User: The target is a DUF2750 domain-containing protein from Photobacterium: MTKLTADIQANKDLFVTDTQETRIVWGLCNEEGDWLSVESSEFEESEVMPFWSTEADAKVQCEEEWAEFTPTEVPLDVFLEDWMITLSEDEVLVGLNWNSSLEGTETEATNVAKLYL

The starting nanobody, numbered sequentially along its chain, is: EVQLLESGGGLVQPGGSLRLSCAASGFYFGYMAMSWVRQAPGKGPEWVSGIVFSGGKTLYADSVKGRFTISRDNSKNTLYLQMNSLRAEDTAVYYCAKSLFLGTRSLRDGYRGQGTLVTVSS

The two are predicted to dock like this:
Amino acid sequence: MTKLTADIQANKDLFVTDTQETRIVWGLCNEEGDWLSVESSEFEESEVMPFWSTEADAKVQCEEEWAEFTPTEVPLDVFLEDWMITLSEDEVLVGLNWNSSLEGTETEATNVAKLYL
Amino acid sequence: EVQLLESGGGLVQPGGSLRLSCAASGFYFGYMAMSWVRQAPGKGPEWVSGIVFSGGKTLYADSVKGRFTISRDNSKNTLYLQMNSLRAEDTAVYYCAKSLFLGTRSLRDGYRGQGTLVTVSS
């Protein structure tokens, strides 16, 4: 069942607690192997790659212009150890548990691992 | 520690072929997009080709399309570039790079190996 609400900070906290338990992060990937990224609404000239802590909350997003994408799991270790470093070096921001209105945390990849300390 | 070790370069005549390899270690190769970038003497880096983590999609710079083929073997943590119909302008040091996205973003300096030299000369 979907868990996300209008409370952006609660959704961010939920991202950490859910993924610590399941050890899985969900991104959006199409059949060709492309991962979804979008232009940031908060930071001009910045790209954001969004992620969700559950399959159900990621699936909510897979409609209309994002219908080609499917929730696709990434191990938490891969996410933190390889992807956050790569995204930081590419200057791509990270979205965490955006709600159905596409509202949510956008943060630098270097800050994401700190959430798990 | 991330390591990318390119090999397979050498001297070849115009019209010839070479196959480059990139051995990867120190990261989860099967979850990363990979690319080839080249740098000719006195020029800036030029993105050549990229491949998604699954191998299901590839992309090529116009200058190499139809002549070069990128591939990967995730069981061996290895990226390949088959170069056919080589031309003098293909002379460069070739580097592999890791990323999450295809395209020119891979030109950033953080992820290249030491490279392998390809010289195309009569």
């Amino acid at each position: 069942m979907t868990k996300l609400t209008a409370d952006i900070q609660a959704n961010k906290d939920l991202f950490v607690t859910d993924t610590q338990e399941t050890r899985i992060v969900w991104g959006l990937c199409n059949e060709e192997g492309d991962w979804l990224s979008v232009e940031s609404s908060e930071f001009e000239e910045s790209e954001v790659m969004p992620f969700w802590s559950t399959e159900a909350d990621a699936k909510v997003q897979c409609e209309e212009e994002w219908a080609e994408f499917t929730p696709t799991e990434v191990p938490l270790d891969v996410f933190l150890e390889d992807w956050m470093i790569t995204l930081s070096e590419d200057e791509v921001l990270v979205g965490l548990n955006w709600n159905s209105s596409l509202e949510g945390t956008e943060t630098e990849a270097t800050n994401v691992a700190k959430l798990y300390l | 520690e991330v390591q990318l070790l390119e090999s397979g370069g050498g001297l070849v005549q115009p019209g010839g072929s070479l196959r480059l390899s990139c051995a990867a270690s120190g990261f989860y190769f099967g979850y990363m997009a990979m690319s080839w970038v080249r740098q000719a003497p006195g020029k800036g880096p030029e993105w050549v080709s990229g491949i998604v983590f699954s191998g299901g999609k590839t992309l090529y710079a116009d200058s190499v399309k139809g002549r070069f083929t990128i591939s990967r073997d995730n069981s061996k943590n290895t990226l390949y570039l088959q170069m056919n119909s080589l031309r003098a302008e293909d002379t460069a040091v070739y580097y592999c790079a890791k990323s999450l996205f295809l395209g020119t973003r891979s030109l950033r300096d953080g992820y290249r190996g030491q490279g392998t030299l390809v010289t195309v000369s009569s």

All structures and outcomes here are predicted, not measured.

True or false: the binder mutant Y31->I binds less tightly than the start.

Expert: True, it is predicted to bind far less tightly. Y31 rests against the target's P75 and V78 and makes a backbone hydrogen bond to W83. Isoleucine leaves no reliable pose, suggesting that this patch needs the broad ring.

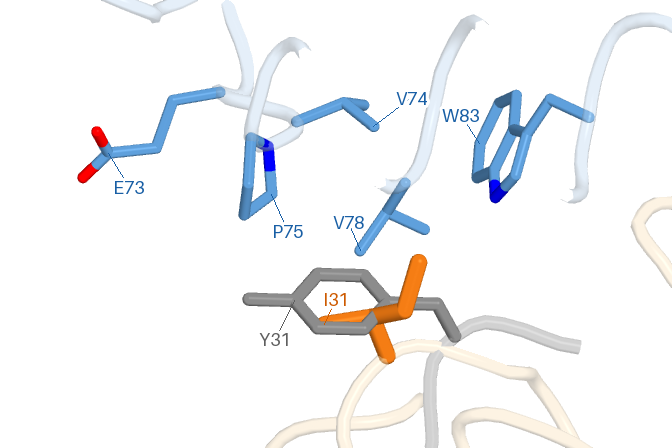
Y31->I near target P75, V78 and W83, with the old side chain gray, the new one orange and target residues blue. In every panel, a dashed line is a polar contact in that particular model; the text counts only contacts that most of the models share.

User: Would Y28->S with L59->Y give me a better binder?

Expert: No, a far worse one is predicted. S28 trades packing against target D82 for an extra hydrogen bond. Y59 gains a hydrogen bond to target D34, but binder K57 loses its salt bridges to target E32 and D34. Either mutation could be responsible.

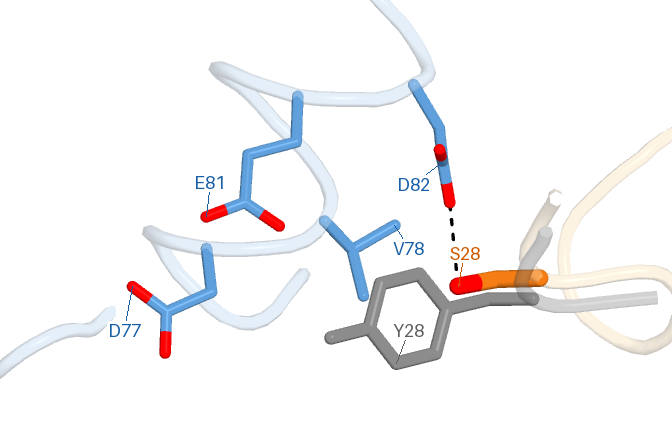
Y28->S beside target V78 and D82.

User: What is the expected outcome of M32->L with S54->N?

Expert: Probably improved binding, making this the best design so far. M32 lies against target T86, whereas L32 only grazes W83 and T86, and N54 gives up faint contact with target E32 and G33. These lighter contacts do not explain the gain, though a new salt bridge from binder K98 to target E89 may contribute.

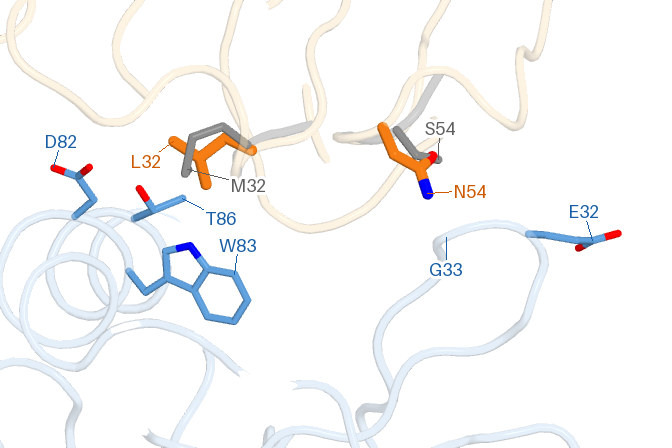
M32->L and S54->N with target E32, G33, W83 and T86.

User: Is adding F27->Y with L102->R favourable or unfavourable?

Expert: Strongly unfavourable for predicted binding. F27 and L102 only brush the target's D82 and D34, respectively, yet the mutant cannot be placed with confidence. Such slight contacts leave the cause unclear.

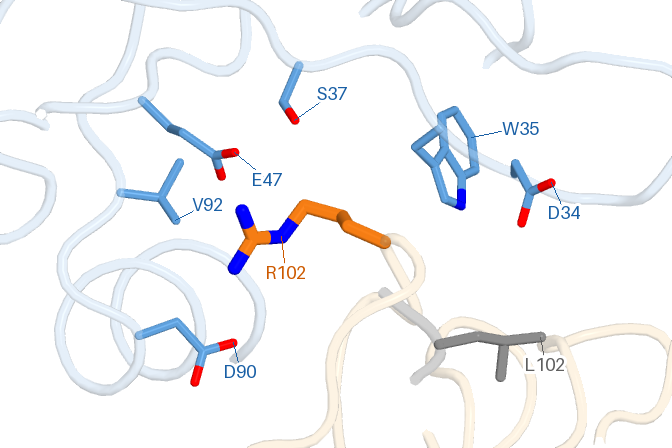
L102->R laid onto the earlier design's pose, near target D34, W35 and E47.

User: True or false: G103->M binds less tightly than the best design so far.

Expert: False; it is predicted to bind more tightly and is carried forward. Neither residue holds a steady target contact. Binder R105 gains packing against target D90, while binder F101 loses it against W35. Replacing flexible glycine may help indirectly by shaping CDR3.

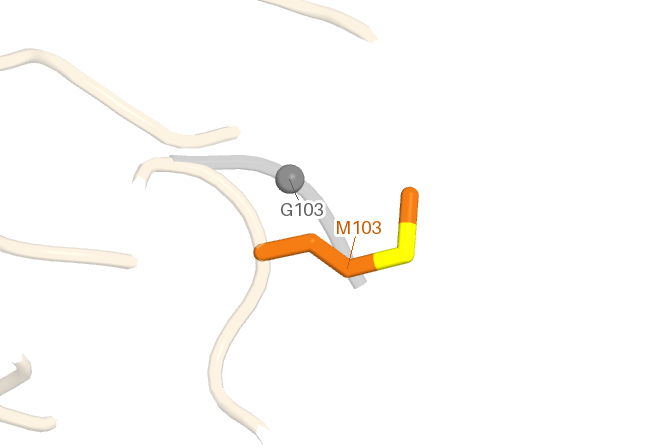
G103->M, with no target residue close enough to draw.

User: Would ordering F53->Q with S106->Y give me a better binder than I have now?

Expert: No, the prediction is far worse. F53 covers the target's C29, G33 and W35, while polar glutamine merely skims that area, so lost aromatic packing is a plausible cause. Position 106 stays in light contact, but binder Y31, L100 and F101 each lose some packing.

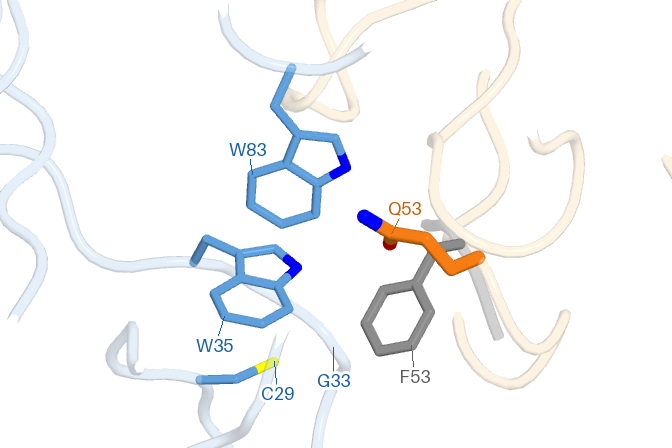
F53->Q beside target C29, G33 and W35.

User: What should I expect from K57->H with L100->Y?

Expert: Probably greatly diminished binding. K57 pairs with the target's acidic E32 and D34, and L100 nestles among its M49, W83, T86 and L87. The mutant has no dependable pose. Mostly neutral histidine may forfeit the salt bridges, and tyrosine may crowd the leucine's site.

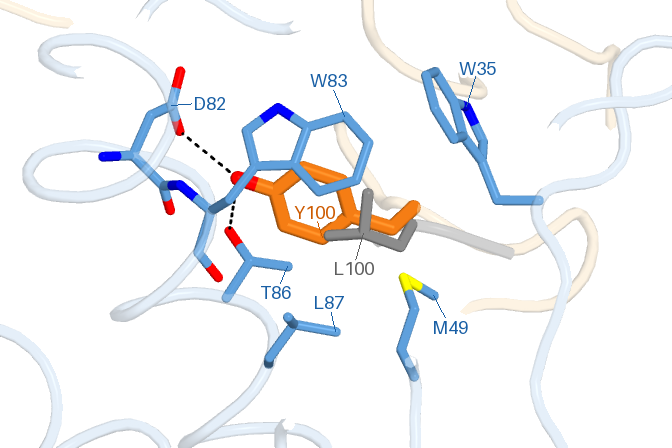
L100->Y among target M49, W83, T86 and L87.

User: State whether Y28->E with L102->A is favourable or unfavourable.

Expert: Favourable for predicted binding, so both mutations stay. E28 retains contact with target V78 and the backbone hydrogen bond to D82, so the ring appears dispensable. A102 drops a faint contact with target D34. Binder F27 and L32 now press on target D82 and W83, respectively, and L100 adds a backbone hydrogen bond to target D90. Neither mutation can be credited alone.

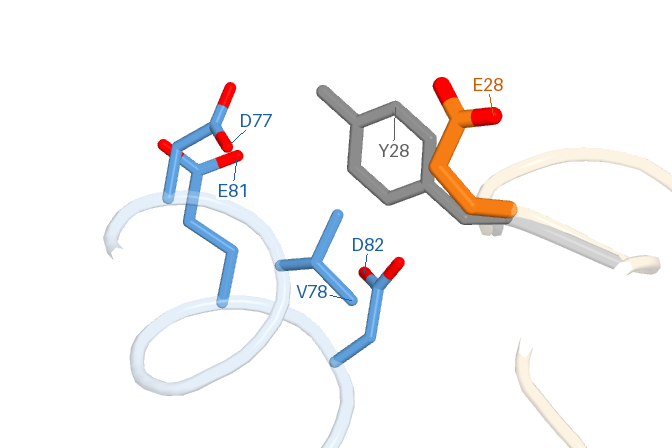
Y28->E near target V78, E81 and D82.

User: True or false: F27->R with Y31->N weakens binding.

Expert: True, modelled binding is far weaker. The two rings lie against the target's P75, V78, D82 and W83, and without them no trustworthy pose emerges. This fits a need for tyrosine at 31, although R27 may also hurt.

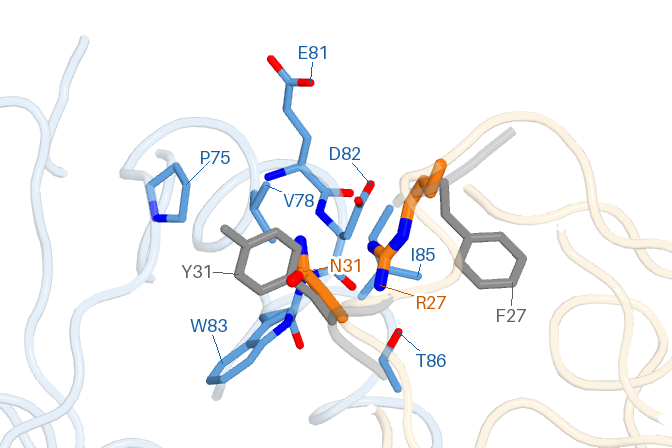
Y31->N and F27->R laid onto the earlier design's pose, near target P75, V78, D82 and W83.

User: Would L100->I with S106->G improve my binder?

Expert: No, it is predicted to be worse. I100 keeps leucine's packing partners and adds target W35, but the hydrogen bonds from binder positions 99 and 100 to target D90 disappear. G106 also loses serine's contact with target E91. Isoleucine's branching or glycine's flexibility may unsettle the loop.

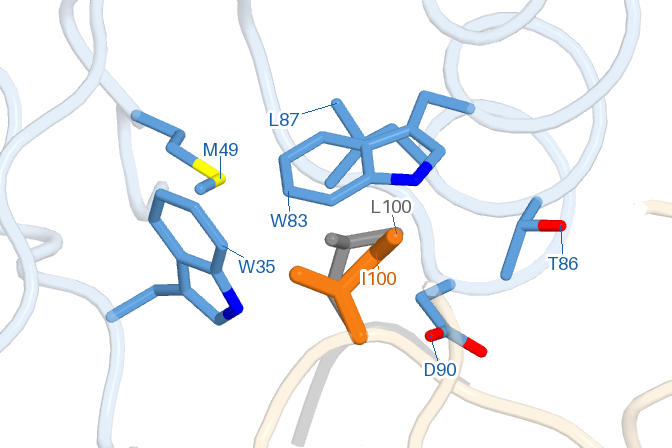
L100->I among target W35, M49, W83 and D90.

User: What is the likely outcome of T104->I with D109->S?

Expert: Binding is expected to stay about the same, so neither is kept. Position 104 has no steady target contact either way. S109 newly meets target E89 and hydrogen-bonds to its backbone, without evident net benefit.

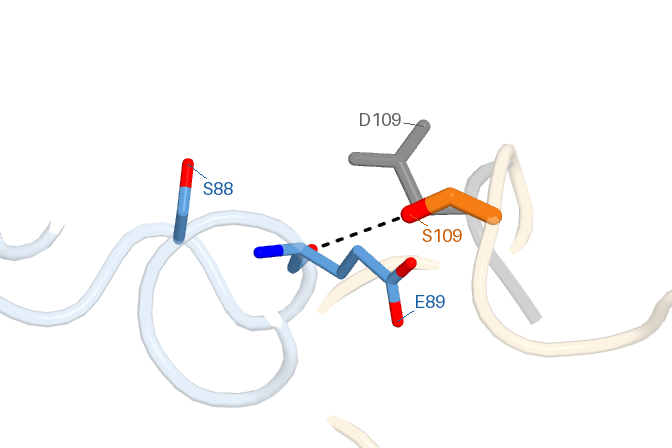
D109->S beside target S88 and E89.

User: Is K98->Y with F101->Y favourable or unfavourable?

Expert: Very unfavourable in the prediction. Y98 loses lysine's hydrogen bond to target T86 and salt bridge to E89. Y101 keeps target M49 but exchanges S37 for V92, and binder L32 loses its packing. Binder R108 picks up the E89 salt bridge, apparently without making up for these changes.

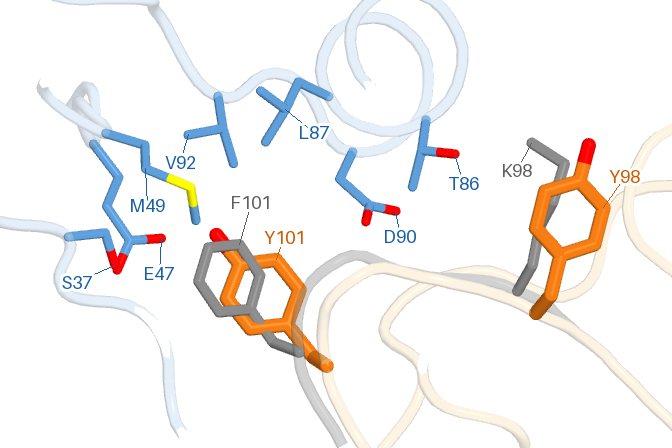
F101->Y and K98->Y with target S37, M49, T86 and V92.

User: True or false: R105->I binds less tightly than the best design so far.

Expert: True, computed binding is far weaker. R105 forms a salt bridge with target E47 and leans on D90, while isoleucine makes no lasting contact. The links from binder K98 to target E89 and binder L100 to target D90 also vanish. This single mutation suggests that the acidic patch favours a long, positive side chain.

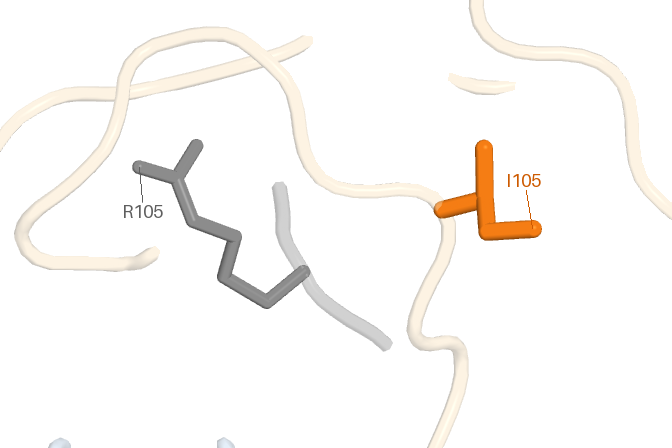
R105->I, with the old binder laid onto the new pose and no target residue close enough to draw.

User: Would ordering R108->K give me a better binder?

Expert: No, an equivalent one is predicted, so R108 stays. Both side chains are positive and only graze target E91, which may explain the tolerance.

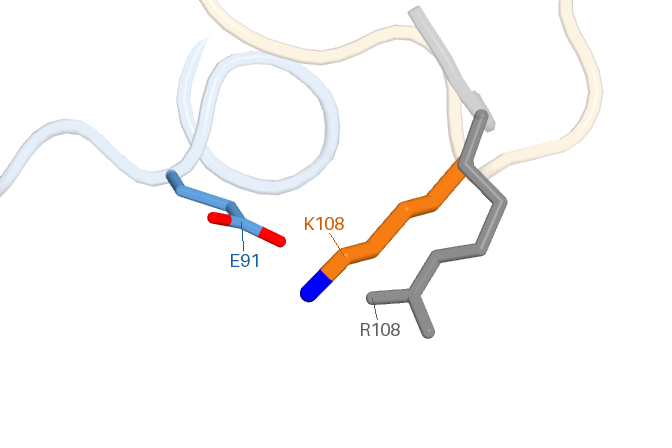
R108->K beside target E91.

User: What is expected of E28->M with F101->S?

Expert: Probably much diminished binding. E28 contacts the target's V78 and D82, and F101 sits against its S37 and M49. The mutant has no convincing pose. Small, polar serine may leave the ring's space unfilled, though M28 could share the blame.

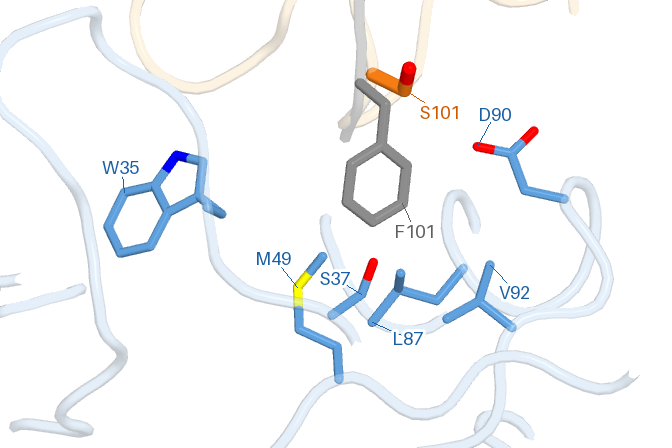
F101->S near target S37, M49 and V92.

User: State whether L32->N with S106->Y is favourable or unfavourable.

Expert: Strongly unfavourable for modelled binding. N32 swaps leucine's packing against target W83 and T86 for a hydrogen bond to D82, and Y106 loses contact with target E91. Binder K98 switches from target E89 to D82, while binder S99 lets go of D90. Polarity at 32 or bulk at 106 may be the problem.

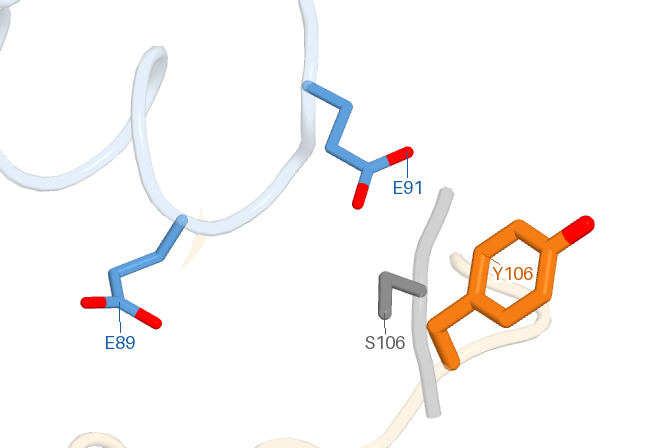
S106->Y near target E89 and E91.

User: Which design is best overall?

Expert: The one carrying Y28->E, M32->L, S54->N, L102->A and G103->M, which has a confidently modelled interface and is predicted to bind far better than the start: EVQLLESGGGLVQPGGSLRLSCAASGFEFGYLAMSWVRQAPGKGPEWVSGIVFNGGKTLYADSVKGRFTISRDNSKNTLYLQMNSLRAEDTAVYYCAKSLFAMTRSLRDGYRGQGTLVTVSS

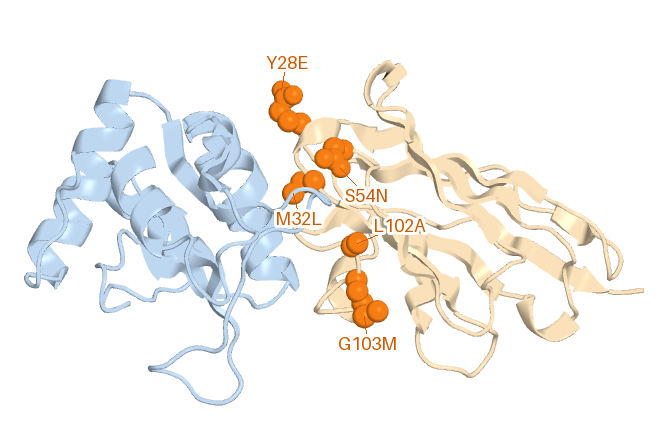
The whole final complex, with the target pale blue, the binder pale orange and side chains that differ from the start as orange spheres.

User: What does this target want from a binder?

Expert: The predictions favour hydrophobic packing flanked by positive charges. Aromatic Y31 covers target P75, V78 and W83, F53 covers target C29, G33 and W35, and F101 meets target S37 and M49. Leucines at 32 and 100 suit the target's helical surface around W83 and T86. Binder K57, K98 and R105 pair with target E32 and D34, E89, and E47, respectively, while S99 hydrogen-bonds to target D90.

They also favour methionine over glycine at binder position 103, and accept glutamate at 28 and lysine at 108. They argue against removing the central rings, neutralising those three charges, reshaping L100 or putting tyrosine at 106. The evidence is clearest for Y31 and R105, since the other warnings rest on paired mutations.